# Reading side-chain replacements in an antibody against an archaeal HMA domain

The target is an archaeal protein containing a heavy-metal-associated (HMA) domain, and the sequence used here may cover just one domain of it. The site spans several β-strands, part of a helix and neighbouring loops, mixing hydrophobic and charged side chains.

Target sequence: MPPERVVFAIRGLECASCAIDVGRALERIPGILEVNINYVIDKGYVEFDPARISWEVVSKALADRGYAAVRTR

Starting antibody Fv: VH: QVQLVQSGAEVKKPGSSVKVSCKASGDISSDYAISWVRQAPGQGLEWMGGIKLSSGITNYAPKFQDTVTITADKSTNTVYMEMRSLRSEDTAVYYCASRPPFSPDGDYKQPWGQGTLVTVSS VL: QSALTQPASVSGSPGQSITISCTGTSSDVVNFEFVSWYQQHPGKAPKLMIFDVDERPSGVSNRFSGSKSGNTASLTISGLQVEDEADYYCSSFATNGVNRVFGGGTKLTVL

Predicted starting complex, target first:
């Protein structure tokens, strides 16, 4: 299956270093290929292998860390 | 619709400080954020930093970290940018701009203030 | 030292299509998912024309379109009109997503 890309809005980013830390934490999840968390506009982007992981798993990982995320595309 | 109106032009001496205001009016949401961007005469746009109105949390470009303070007064929907230790190269038009709101069903607009000229000369 | 490189100027005749490029230098730009384009007429504040690479705000003519390929984003203006004469800036973000960056700007002249 080809990689899947998701762009999302994210709430709860309280500092620039928090955004960086959250991005690094997501990068370590098996099946994640690329992550970018943008503190300036409260958006993010993730690319993943859909055979290994889903958006719902990524969203839950963010929620477990206190960040509400909504897929926008 | 949100409108941003900035305070008037300023003439300053080197070493002094300036405080520019940016008043938001209209339908303002709690997720509203204000950025500051400057433009020296004949030059391009330069991002300085911004503030998230709901939390009061600020973020600065490294170049401005030590000389710029951005604050907000939520009771008047006004954001301030204060720049200290002014030099002649700080002569520029200073703009405030909103962070683009996300709207899955509606218009996506980014209002800008009219700009405030700050001239720093002896 | 801009992390985003634009041509200094571009020109075209009314009715033509033109394209303005915005290229990330090496490691200073993480990706182009959030590229924006701004139009600025003399003495006026910038106006957002394109966000998220190819999205148009309401009220922006469909003559304006955006795209990307690799480390290059493009703004295309079709059916060029005299009022399109302005400066155009691309914008993206520094490597870690915490600072906004603007390109140096492109002056569009309509002959």
């Amino acid at each position: 299956m080809p990689p899947e890309r998701v762009v999302f809005a994210i709430r709860g980013l309280e500092c620039a270093s928090c955004a960086i830390d959250v991005g690094r934490a997501l990068e370590r999840i098996p099946g994640i290929l690329e992550v970018n968390i943008n503190y300036v506009i409260d958006k993010g982007y993730v690319e993943f292998d859909p055979a290994r992981i889903s958006w719902e798993v990524v969203s839950k990982a963010l929620a477990d860390r206190g960040y509400a995320a909504v897929r926008t595309r | 619709q949100v409108q941003l109106v900035q305070s008037g032009a300023e003439v300053k001496k080197p070493g002094s400080s300036v405080k520019v205001s940016c008043k938001a009016s209209g339908d303002i949401s709690s997720d509203y954020a204000i950025s500051w961007v400057r433009q020296a005469p004949g030059q391009g746009l330069e991002w300085m930093g911004g503030i998230k109105l709901s939390s009061g949390i600020t973020n600065y470009a490294p170049k401005f970290q030590d000389t710029v303070t951005i604050t907000a007064d939520k009771s008047t929907n006004t954001v301030y940018m204060e720049m200290r230790s002014l030099r002649s190269e700080d002569t520029a038009v200073y703009y405030c701009a909103s962070r683009p709101p996300f709207s899955p069903d509606g218009d996506y607009k980014q209002p800008w203030g009219q700009g405030t000229l700050v001239t720093v000369s002896s | 030292q801009s992390a985003l490189t634009q041509p200094a100027s571009v020109s075209g005749s009314p009715g033509q299509s033109i394209t303005i490029s915005c290229t990330g230098t090496s490691s200073d730009v993480v990706n182009f998912e959030f590229v924006s384009w701004y139009q600025q007429h003399p003495g006026k504040a910038p106006k957002l024309m394109i966000f998220d690479v190819d999205e148009r705000p309401s009220g922006v003519s469909n003559r304006f379109s955006g795209s990307k390929s690799g480390n290059t984003a493009s703004l295309t203006i079709s059916g060029l009109q005299v009022e399109d004469e302005a400066d155009y800036y691309c914008s993206s973000f520094a490597t870690n997503g915490v600072n906004r960056v603007f390109g140096g700007g492109t002056k569009l002249t309509v002959l």

Numbering is sequential along each chain, without an antibody numbering scheme. Every structure and outcome here comes from computation, not measurement. Each trial modifies the best design so far, called the reference, and is compared with it.

## Trial 1: heavy-chain p.Ile57Arg + p.Arg99Phe

Heavy-chain Ile57 rests against target Glu14, while heavy-chain Arg99 touches target Ile41 and forms a salt bridge with Asp42. The variant is predicted to lose affinity, so the reference stays.

The new arginine lies against target Tyr39, and the phenylalanine finds no lasting partner. Losing the charge pair is a plausible cause, although light-chain Gly97 also loses its backbone hydrogen bond to target Tyr39.

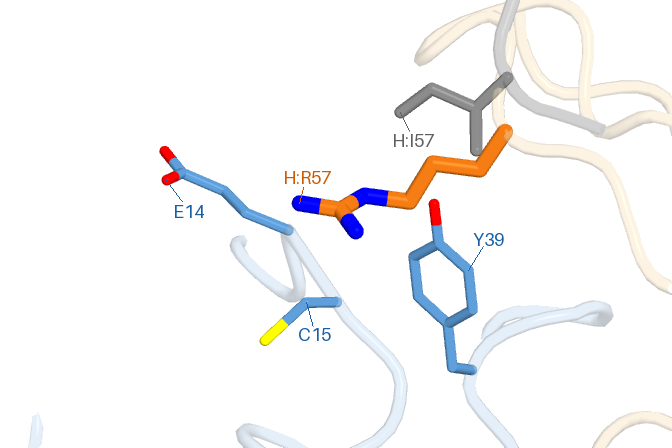
Heavy-chain p.Ile57Arg is shown with target Glu14, Cys15 and Tyr39, the old binder overlaid on the new pose (old side chain gray, new orange, target blue). Throughout, dashed lines are the polar contacts of just the one model drawn; some don't hold up in repeat predictions, and the text doesn't count them.

## Trial 2: heavy-chain p.Arg99Ile + p.Phe102Tyr

Heavy-chain Arg99 pairs with target Asp42, whereas heavy-chain Phe102 has no stable contact. The modelled interaction suffers, and neither replacement is kept.

The tyrosine reaches target Ala9 and Thr72, but the isoleucine only grazes Val40 and Ile41. Like phenylalanine, isoleucine cannot balance an acid, which suggests that this position needs its positive charge.

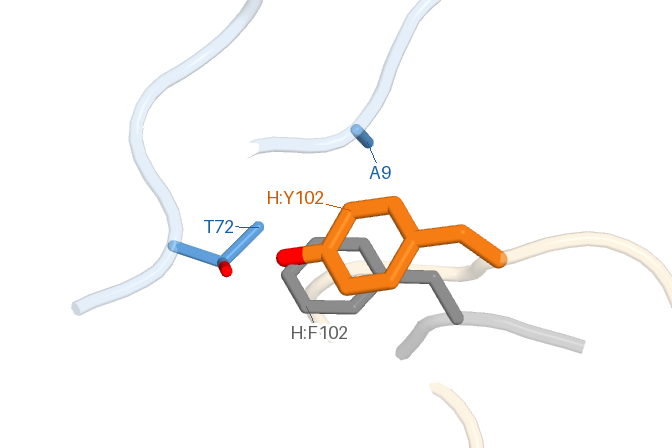
Heavy-chain p.Phe102Tyr is shown with target Ala9 and Thr72.

## Trial 3: heavy-chain p.Ser103Phe + light-chain p.Asn99Thr

Heavy-chain Ser103 makes no regular contact, and light-chain Asn99 just brushes target Val40. Given these replacements, the variant is expected to surpass the reference in binding, and it becomes the new reference.

The phenylalanine skims target Ala9, and the threonine remains at the edge of Val40. Such faint contacts do not explain the gain.

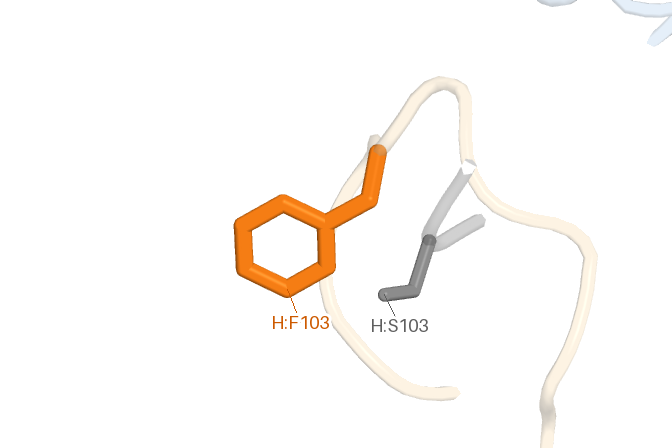
Heavy-chain p.Ser103Phe is shown with the old binder overlaid on the new pose and no target residue near enough to draw.

## Trial 4: heavy-chain p.Lys52Tyr + light-chain p.Asp52Glu

Heavy-chain Lys52 hydrogen-bonds to the target backbone at Leu13 and Tyr39 and pairs with Asp42. Light-chain Asp52 pairs with target Lys43 and has a backbone hydrogen bond with Arg73. Replacing them greatly weakens predicted affinity, and the reference stands.

The variant cannot be placed reliably on the target. Tyrosine probably cannot reproduce the lysine's charged network, though the longer acid may contribute.

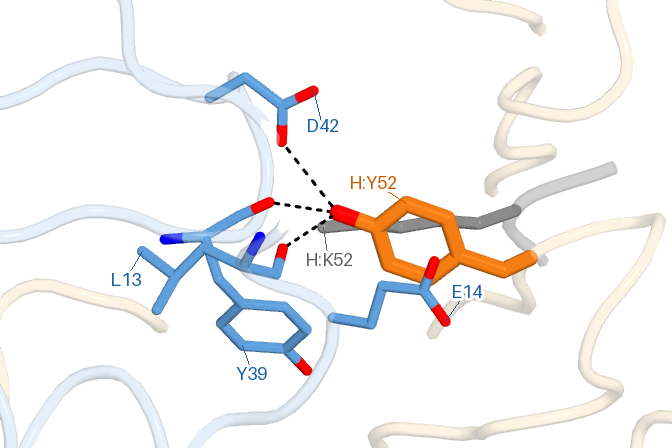
Heavy-chain p.Lys52Tyr is shown with target Leu13, Glu14, Tyr39 and Asp42.

## Trial 5: heavy-chain p.Ile57Ser + light-chain p.Val98Gln

Heavy-chain Ile57 touches target Glu14, and light-chain Val98 sits against the target helix at Ala16 and Ile20. The variant is predicted to gain affinity, and both replacements are carried forward.

The serine hydrogen-bonds to target Tyr39 and the Glu14 backbone. The glutamine keeps the helix contacts and adds a hydrogen bond to the Ala16 backbone, while heavy-chain Arg99 gains one to the target's Val40 backbone. The likely benefit is that polar side chains satisfy groups that hydrocarbon could only cover.

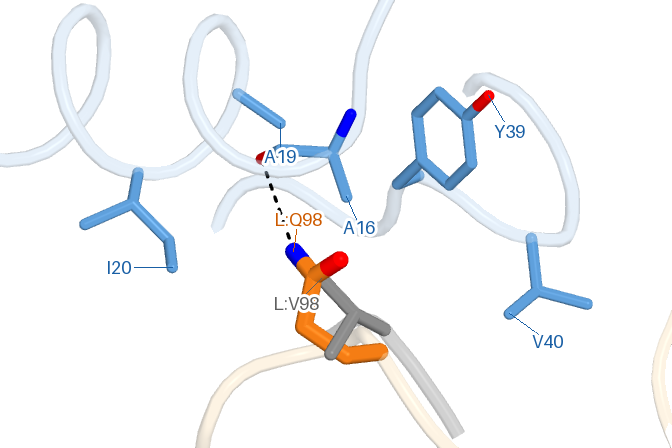
Light-chain p.Val98Gln is shown with target Ala16, Ala19 and Ile20.

## Trial 6: heavy-chain p.Pro101Leu + p.Pro104Val + light-chain p.Asn96Asp

Heavy-chain Pro101 has no settled partner, heavy-chain Pro104 touches target Val70, and light-chain Asn96 grazes target Ile37. The modelled interaction benefits, making this variant the reference.

The leucine brushes target Asp42, while the valine and aspartate retain their predecessors' contacts. Removing the prolines may let the third heavy-chain binding loop settle more comfortably, but the contacts offer no clear explanation.

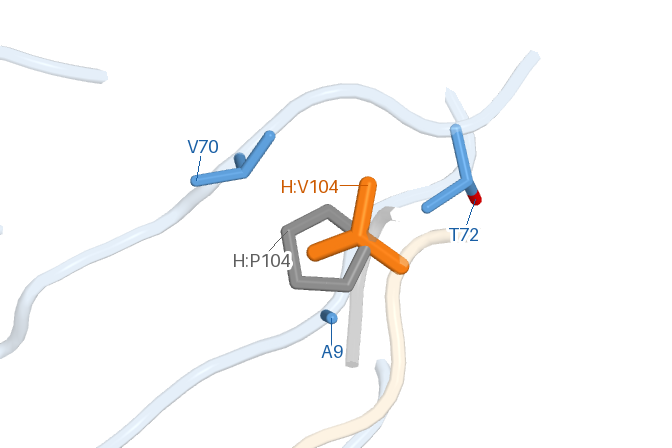
Heavy-chain p.Pro104Val is shown with target Ala9, Val70 and Thr72.

## Trial 7: heavy-chain p.Lys52Gly + light-chain p.Phe93Leu

Heavy-chain Lys52 links target Leu13, Tyr39 and Asp42, and light-chain Phe93 covers target Asn38, Val40 and Ile41. With these replacements, binding is expected to fall far short of the reference, which is retained.

No dependable bound arrangement emerges. Glycine removes the charged side chain and leucine shrinks the hydrophobic cover, so either could loosen the hold on the target's Tyr39–Ile41 loop.

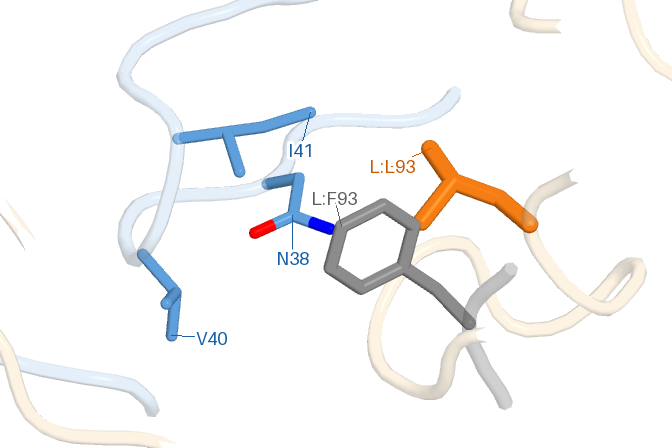
Light-chain p.Phe93Leu is shown with target Asn38, Val40 and Ile41.

## Trial 8: heavy-chain p.Ser57Arg + light-chain p.Gly97Asp

Heavy-chain Ser57 hydrogen-bonds to target Glu14 and Tyr39, and light-chain Gly97 bonds backbone to backbone with that tyrosine. The pair of replacements weakens predicted affinity and is dropped.

The arginine gains a salt bridge with target Glu14, but those hydrogen bonds disappear and the aspartate merely skims target Ala16. A new charge pair apparently cannot make up for the close fit that small residues allow.

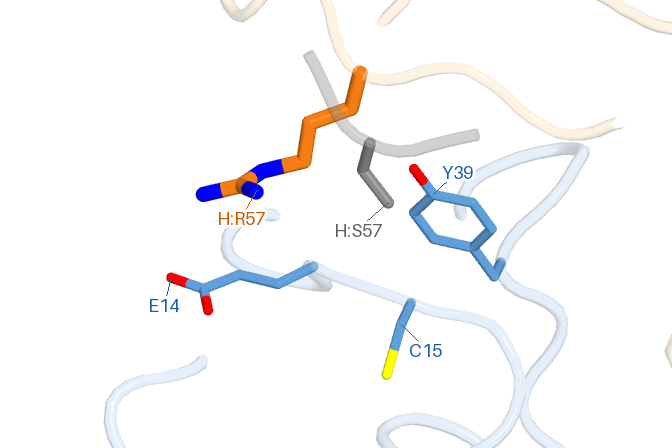
Heavy-chain p.Ser57Arg is shown with target Glu14, Cys15 and Tyr39.

## Trial 9: heavy-chain p.Val104Pro + light-chain p.Gln98Val

Heavy-chain Val104 touches target Val70, and light-chain Gln98 engages target Ala16 and Ile20. With the starting residues restored here, the variant is predicted to lose affinity and is set aside.

The proline makes no lasting contact, and the light-chain valine touches the helix without bonding to its backbone. This supports the value of the earlier replacements without separating their contributions.

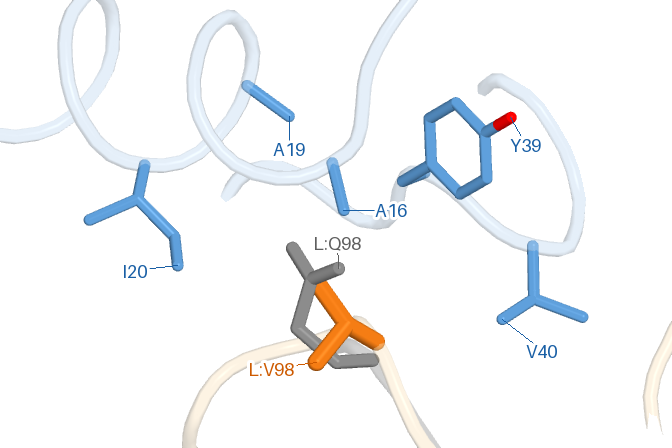
Light-chain p.Gln98Val is shown with target Ala16, Ala19 and Ile20.

## Trial 10: light-chain p.Asp54Ser + p.Thr99Ile

Light-chain Asp54 forms a salt bridge with target Arg73, and light-chain Thr99 brushes target Val40. The modelled interaction is essentially unaffected, so the reference stays.

The serine loses the bridge, and the isoleucine remains marginal. Light-chain Glu55 also releases target Arg73, but light-chain Glu33 picks it up. Nearby acids seem able to substitute for one another around this flexible arginine.

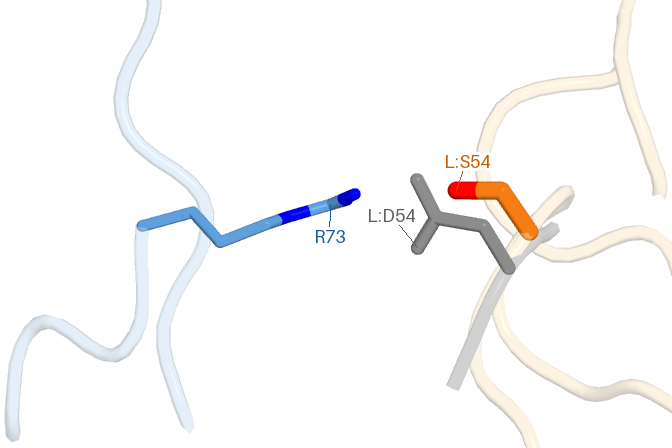
Light-chain p.Asp54Ser is shown with target Arg73.

## Trial 11: heavy-chain p.Thr58Gln + light-chain p.Glu33Met + p.Phe34Ser

Heavy-chain Thr58 grazes target Tyr39, and light-chain Glu33 pairs with target Arg5. Light-chain Phe34 lies across target Val7, Asn38, Ile41, Lys43, Gly44 and Tyr45. The variant is expected to bind far less well than the reference and is discarded.

The glutamine stays peripheral, the methionine touches target Val7 and Arg73 without a salt bridge, and the serine has no stable partner. Uncovering the broad patch beneath the ring is probably costly, as may be the lost charge.

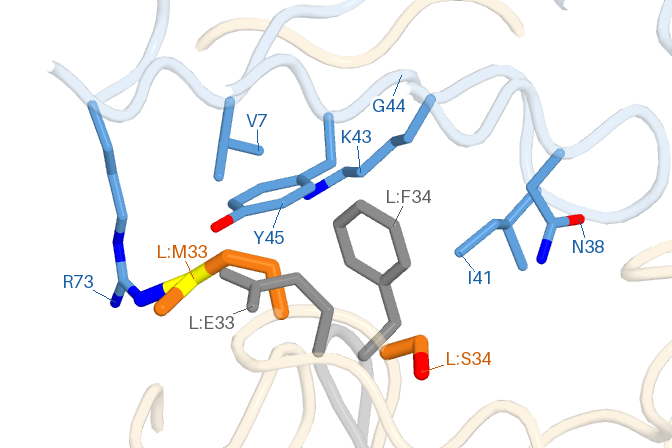
Light-chain p.Glu33Met + p.Phe34Ser is shown with target Val7, Ile41, Tyr45 and Arg73.

## Trial 12: heavy-chain p.Lys52Thr + p.Asn59Gln + p.Leu101Thr

Heavy-chain Lys52 bonds to target Leu13, Tyr39 and Asp42. Heavy-chain Asn59 touches that tyrosine, and heavy-chain Leu101 brushes that aspartate. The computed interaction suffers greatly, leaving the reference in place.

The glutamine reaches target Tyr39 and Val40, but heavy-chain Thr101 makes only glancing contacts and heavy-chain Thr52 none that persist. Tyrosine, glycine and threonine all lack the lysine's long-reaching charge, a likely common cause even though each came with other replacements.

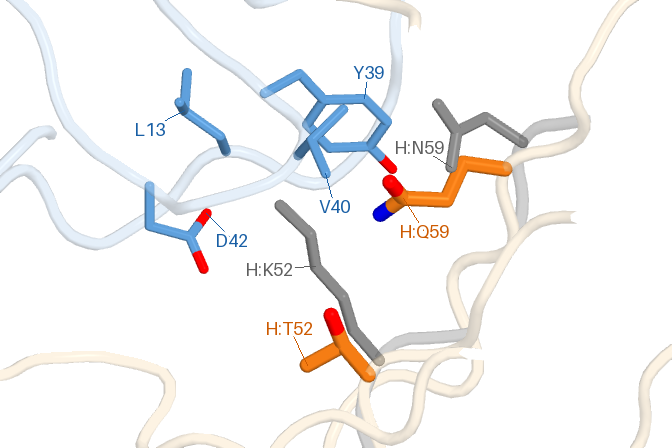
Heavy-chain p.Lys52Thr + p.Asn59Gln is shown with target Leu13, Tyr39, Val40 and Asp42.

## Trial 13: heavy-chain p.Phe102Tyr + light-chain p.Phe34Leu

In the current reference, heavy-chain Phe102 contacts target Ala9, Ile10, Arg11 and Val70, while light-chain Phe34 covers its broad patch. Replacing both sharply weakens predicted affinity, so neither change is kept.

The tyrosine loses target Val70, and the leucine loses target Val7, Gly44 and Tyr45. Leucine is hydrophobic, but it seems unable to span the strands as a flat ring does.

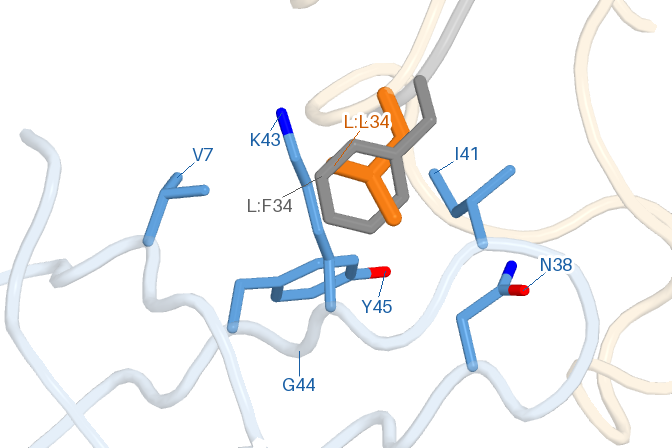
Light-chain p.Phe34Leu is shown with target Val7, Ile41, Gly44 and Tyr45.

## Trial 14: heavy-chain p.Asn59Leu + light-chain p.Asp52Pro + p.Phe93Tyr

Heavy-chain Asn59 touches target Tyr39, light-chain Asp52 engages target Lys43 and Arg73, and light-chain Phe93 covers target Asn38, Val40 and Ile41. The variant is predicted to lose much affinity, and the reference holds.

The leucine and tyrosine preserve the old contacts, whereas the proline disengages. The missing salt bridge to target Lys43 is a leading suspect, perhaps with a change in loop shape.

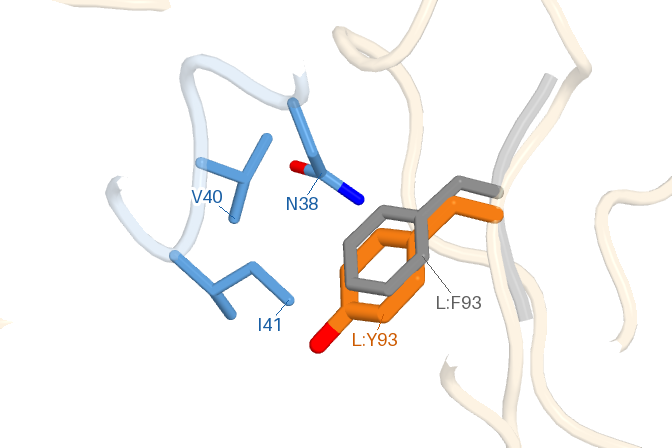
Light-chain p.Phe93Tyr is shown with target Asn38, Val40 and Ile41.

## Trial 15: heavy-chain p.Phe102Tyr + p.Phe103Tyr

Heavy-chain Phe102 lies along target Ala9 to Arg11 and Val70, and heavy-chain Phe103 skims target Ala9 and Thr72. The modelled interaction is about the same, and the reference is unchanged.

Heavy-chain Tyr102 again loses target Val70, while heavy-chain Tyr103 grazes target Ala9 and Lys43. The added hydroxyls appear tolerated, which points to light-chain p.Phe34Leu as the main liability in trial 13.

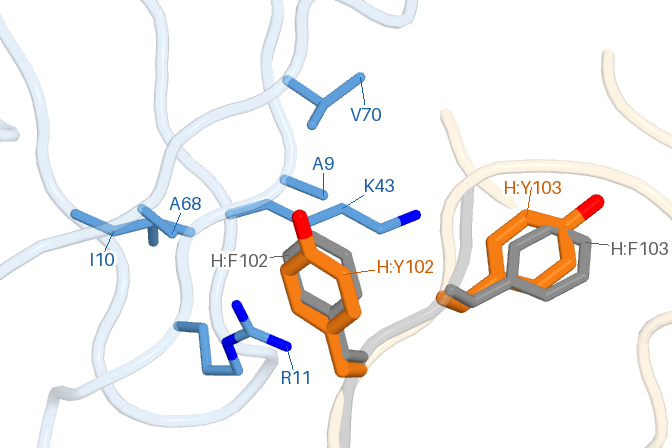
Heavy-chain p.Phe102Tyr + p.Phe103Tyr is shown with target Ala9, Ile10, Arg11, Lys43 and Val70.

## Trial 16: light-chain p.Phe34His + p.Phe93Ile

Light-chain Phe34 and Phe93 both touch target Asn38 and Ile41, with the former extending across the strands. Given these replacements, the variant is expected to fall short of the reference in binding and is not adopted.

The isoleucine keeps its predecessor's partners, but the histidine retains only target Ile41 and Lys43. A smaller, more polar ring apparently covers this patch poorly.

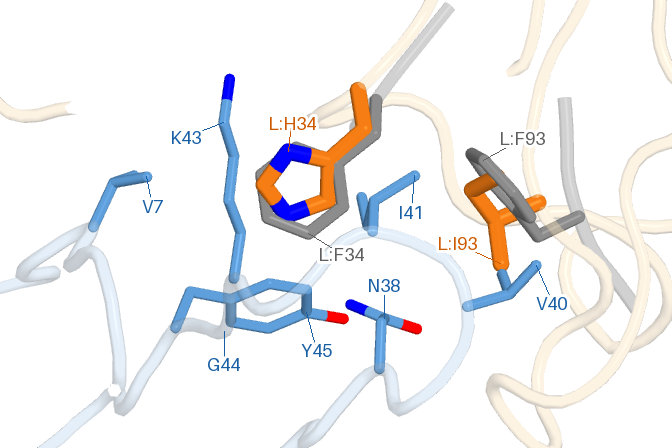
Light-chain p.Phe34His + p.Phe93Ile is shown with target Asn38, Val40, Ile41, Lys43 and Tyr45.

## Trial 17: light-chain p.Phe34Arg + p.Asp54Glu

Light-chain Phe34 spans the patch around target Gly44, and light-chain Asp54 pairs with target Arg73. These replacements greatly weaken predicted affinity and are not carried forward.

The modelled placement is too uncertain to assign contacts. Since light-chain Asp54 seemed dispensable earlier, the likelier problem is the new arginine, which would bring positive charge beside target Lys43.

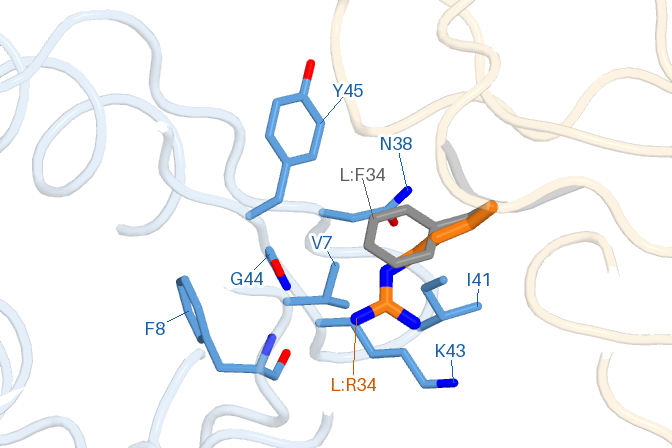
Light-chain p.Phe34Arg is overlaid on the earlier design's pose, with target Val7, Ile41, Lys43 and Tyr45.

## Trial 18: heavy-chain p.Thr58Ile + light-chain p.Phe34Leu

Heavy-chain Thr58 just reaches target Tyr39, while light-chain Phe34 stretches from target Ile41 to Val7 and Tyr45. The computed interaction suffers greatly, and the reference remains.

The isoleucine stays marginal, and the leucine again misses target Val7, Gly44 and Tyr45. The same loss alongside a different companion replacement strengthens the case for the phenyl ring.

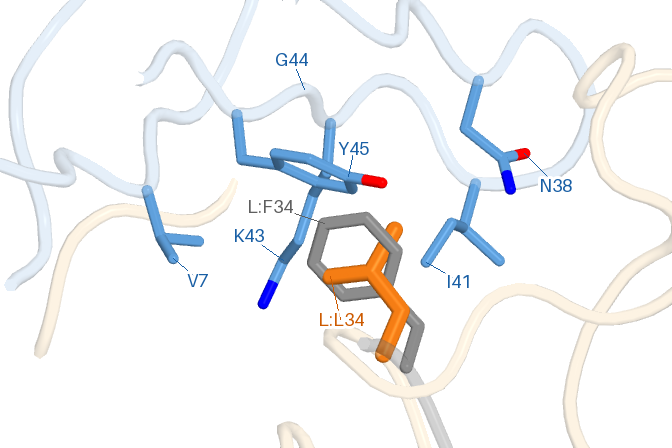
Light-chain p.Phe34Leu is shown with target Val7, Asn38, Gly44 and Tyr45.

## The resulting design

The best design is the reference from trial 6, predicted to bind far better than the start, with a confidently modelled interface. It carries heavy-chain p.Ile57Ser + p.Pro101Leu + p.Ser103Phe + p.Pro104Val and light-chain p.Asn96Asp + p.Val98Gln + p.Asn99Thr.

Final sequence: VH: QVQLVQSGAEVKKPGSSVKVSCKASGDISSDYAISWVRQAPGQGLEWMGGIKLSSGSTNYAPKFQDTVTITADKSTNTVYMEMRSLRSEDTAVYYCASRPLFFVDGDYKQPWGQGTLVTVSS VL: QSALTQPASVSGSPGQSITISCTGTSSDVVNFEFVSWYQQHPGKAPKLMIFDVDERPSGVSNRFSGSKSGNTASLTISGLQVEDEADYYCSSFATDGQTRVFGGGTKLTVL

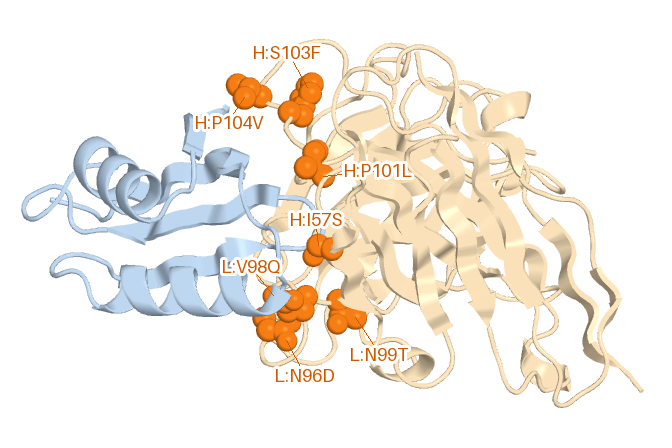
The whole final complex shows the target in pale blue and the binder in pale orange, with side chains that differ from the start as orange spheres.

## What this target wants

The predictions favor a binder that surrounds the target's Tyr39–Ile41 loop and covers the adjoining strands, though individual roles are inferred from grouped replacements. The clearest preferences are phenylalanine at light-chain 34, reaching target Val7, Gly44 and Tyr45, and lysine at heavy-chain 52, joining target Asp42 to nearby backbone groups. Heavy-chain Arg99 and light-chain Asp52 supply complementary charges for target Asp42 and Lys43, and light-chain Phe93 adds hydrophobic cover.

Around this core, the predictions favor hydrogen bonds to the target backbone from a small polar residue at heavy-chain 57, glycine at light-chain 97 and glutamine at light-chain 98. They also favor the heavy-chain loop with Leu101 and Val104, and accept either phenylalanine or tyrosine at heavy-chain 102 and 103. They argue against shrinking or charging light-chain 34, removing the core salt bridges, and putting bulkier charged residues where small ones fit against the target backbone.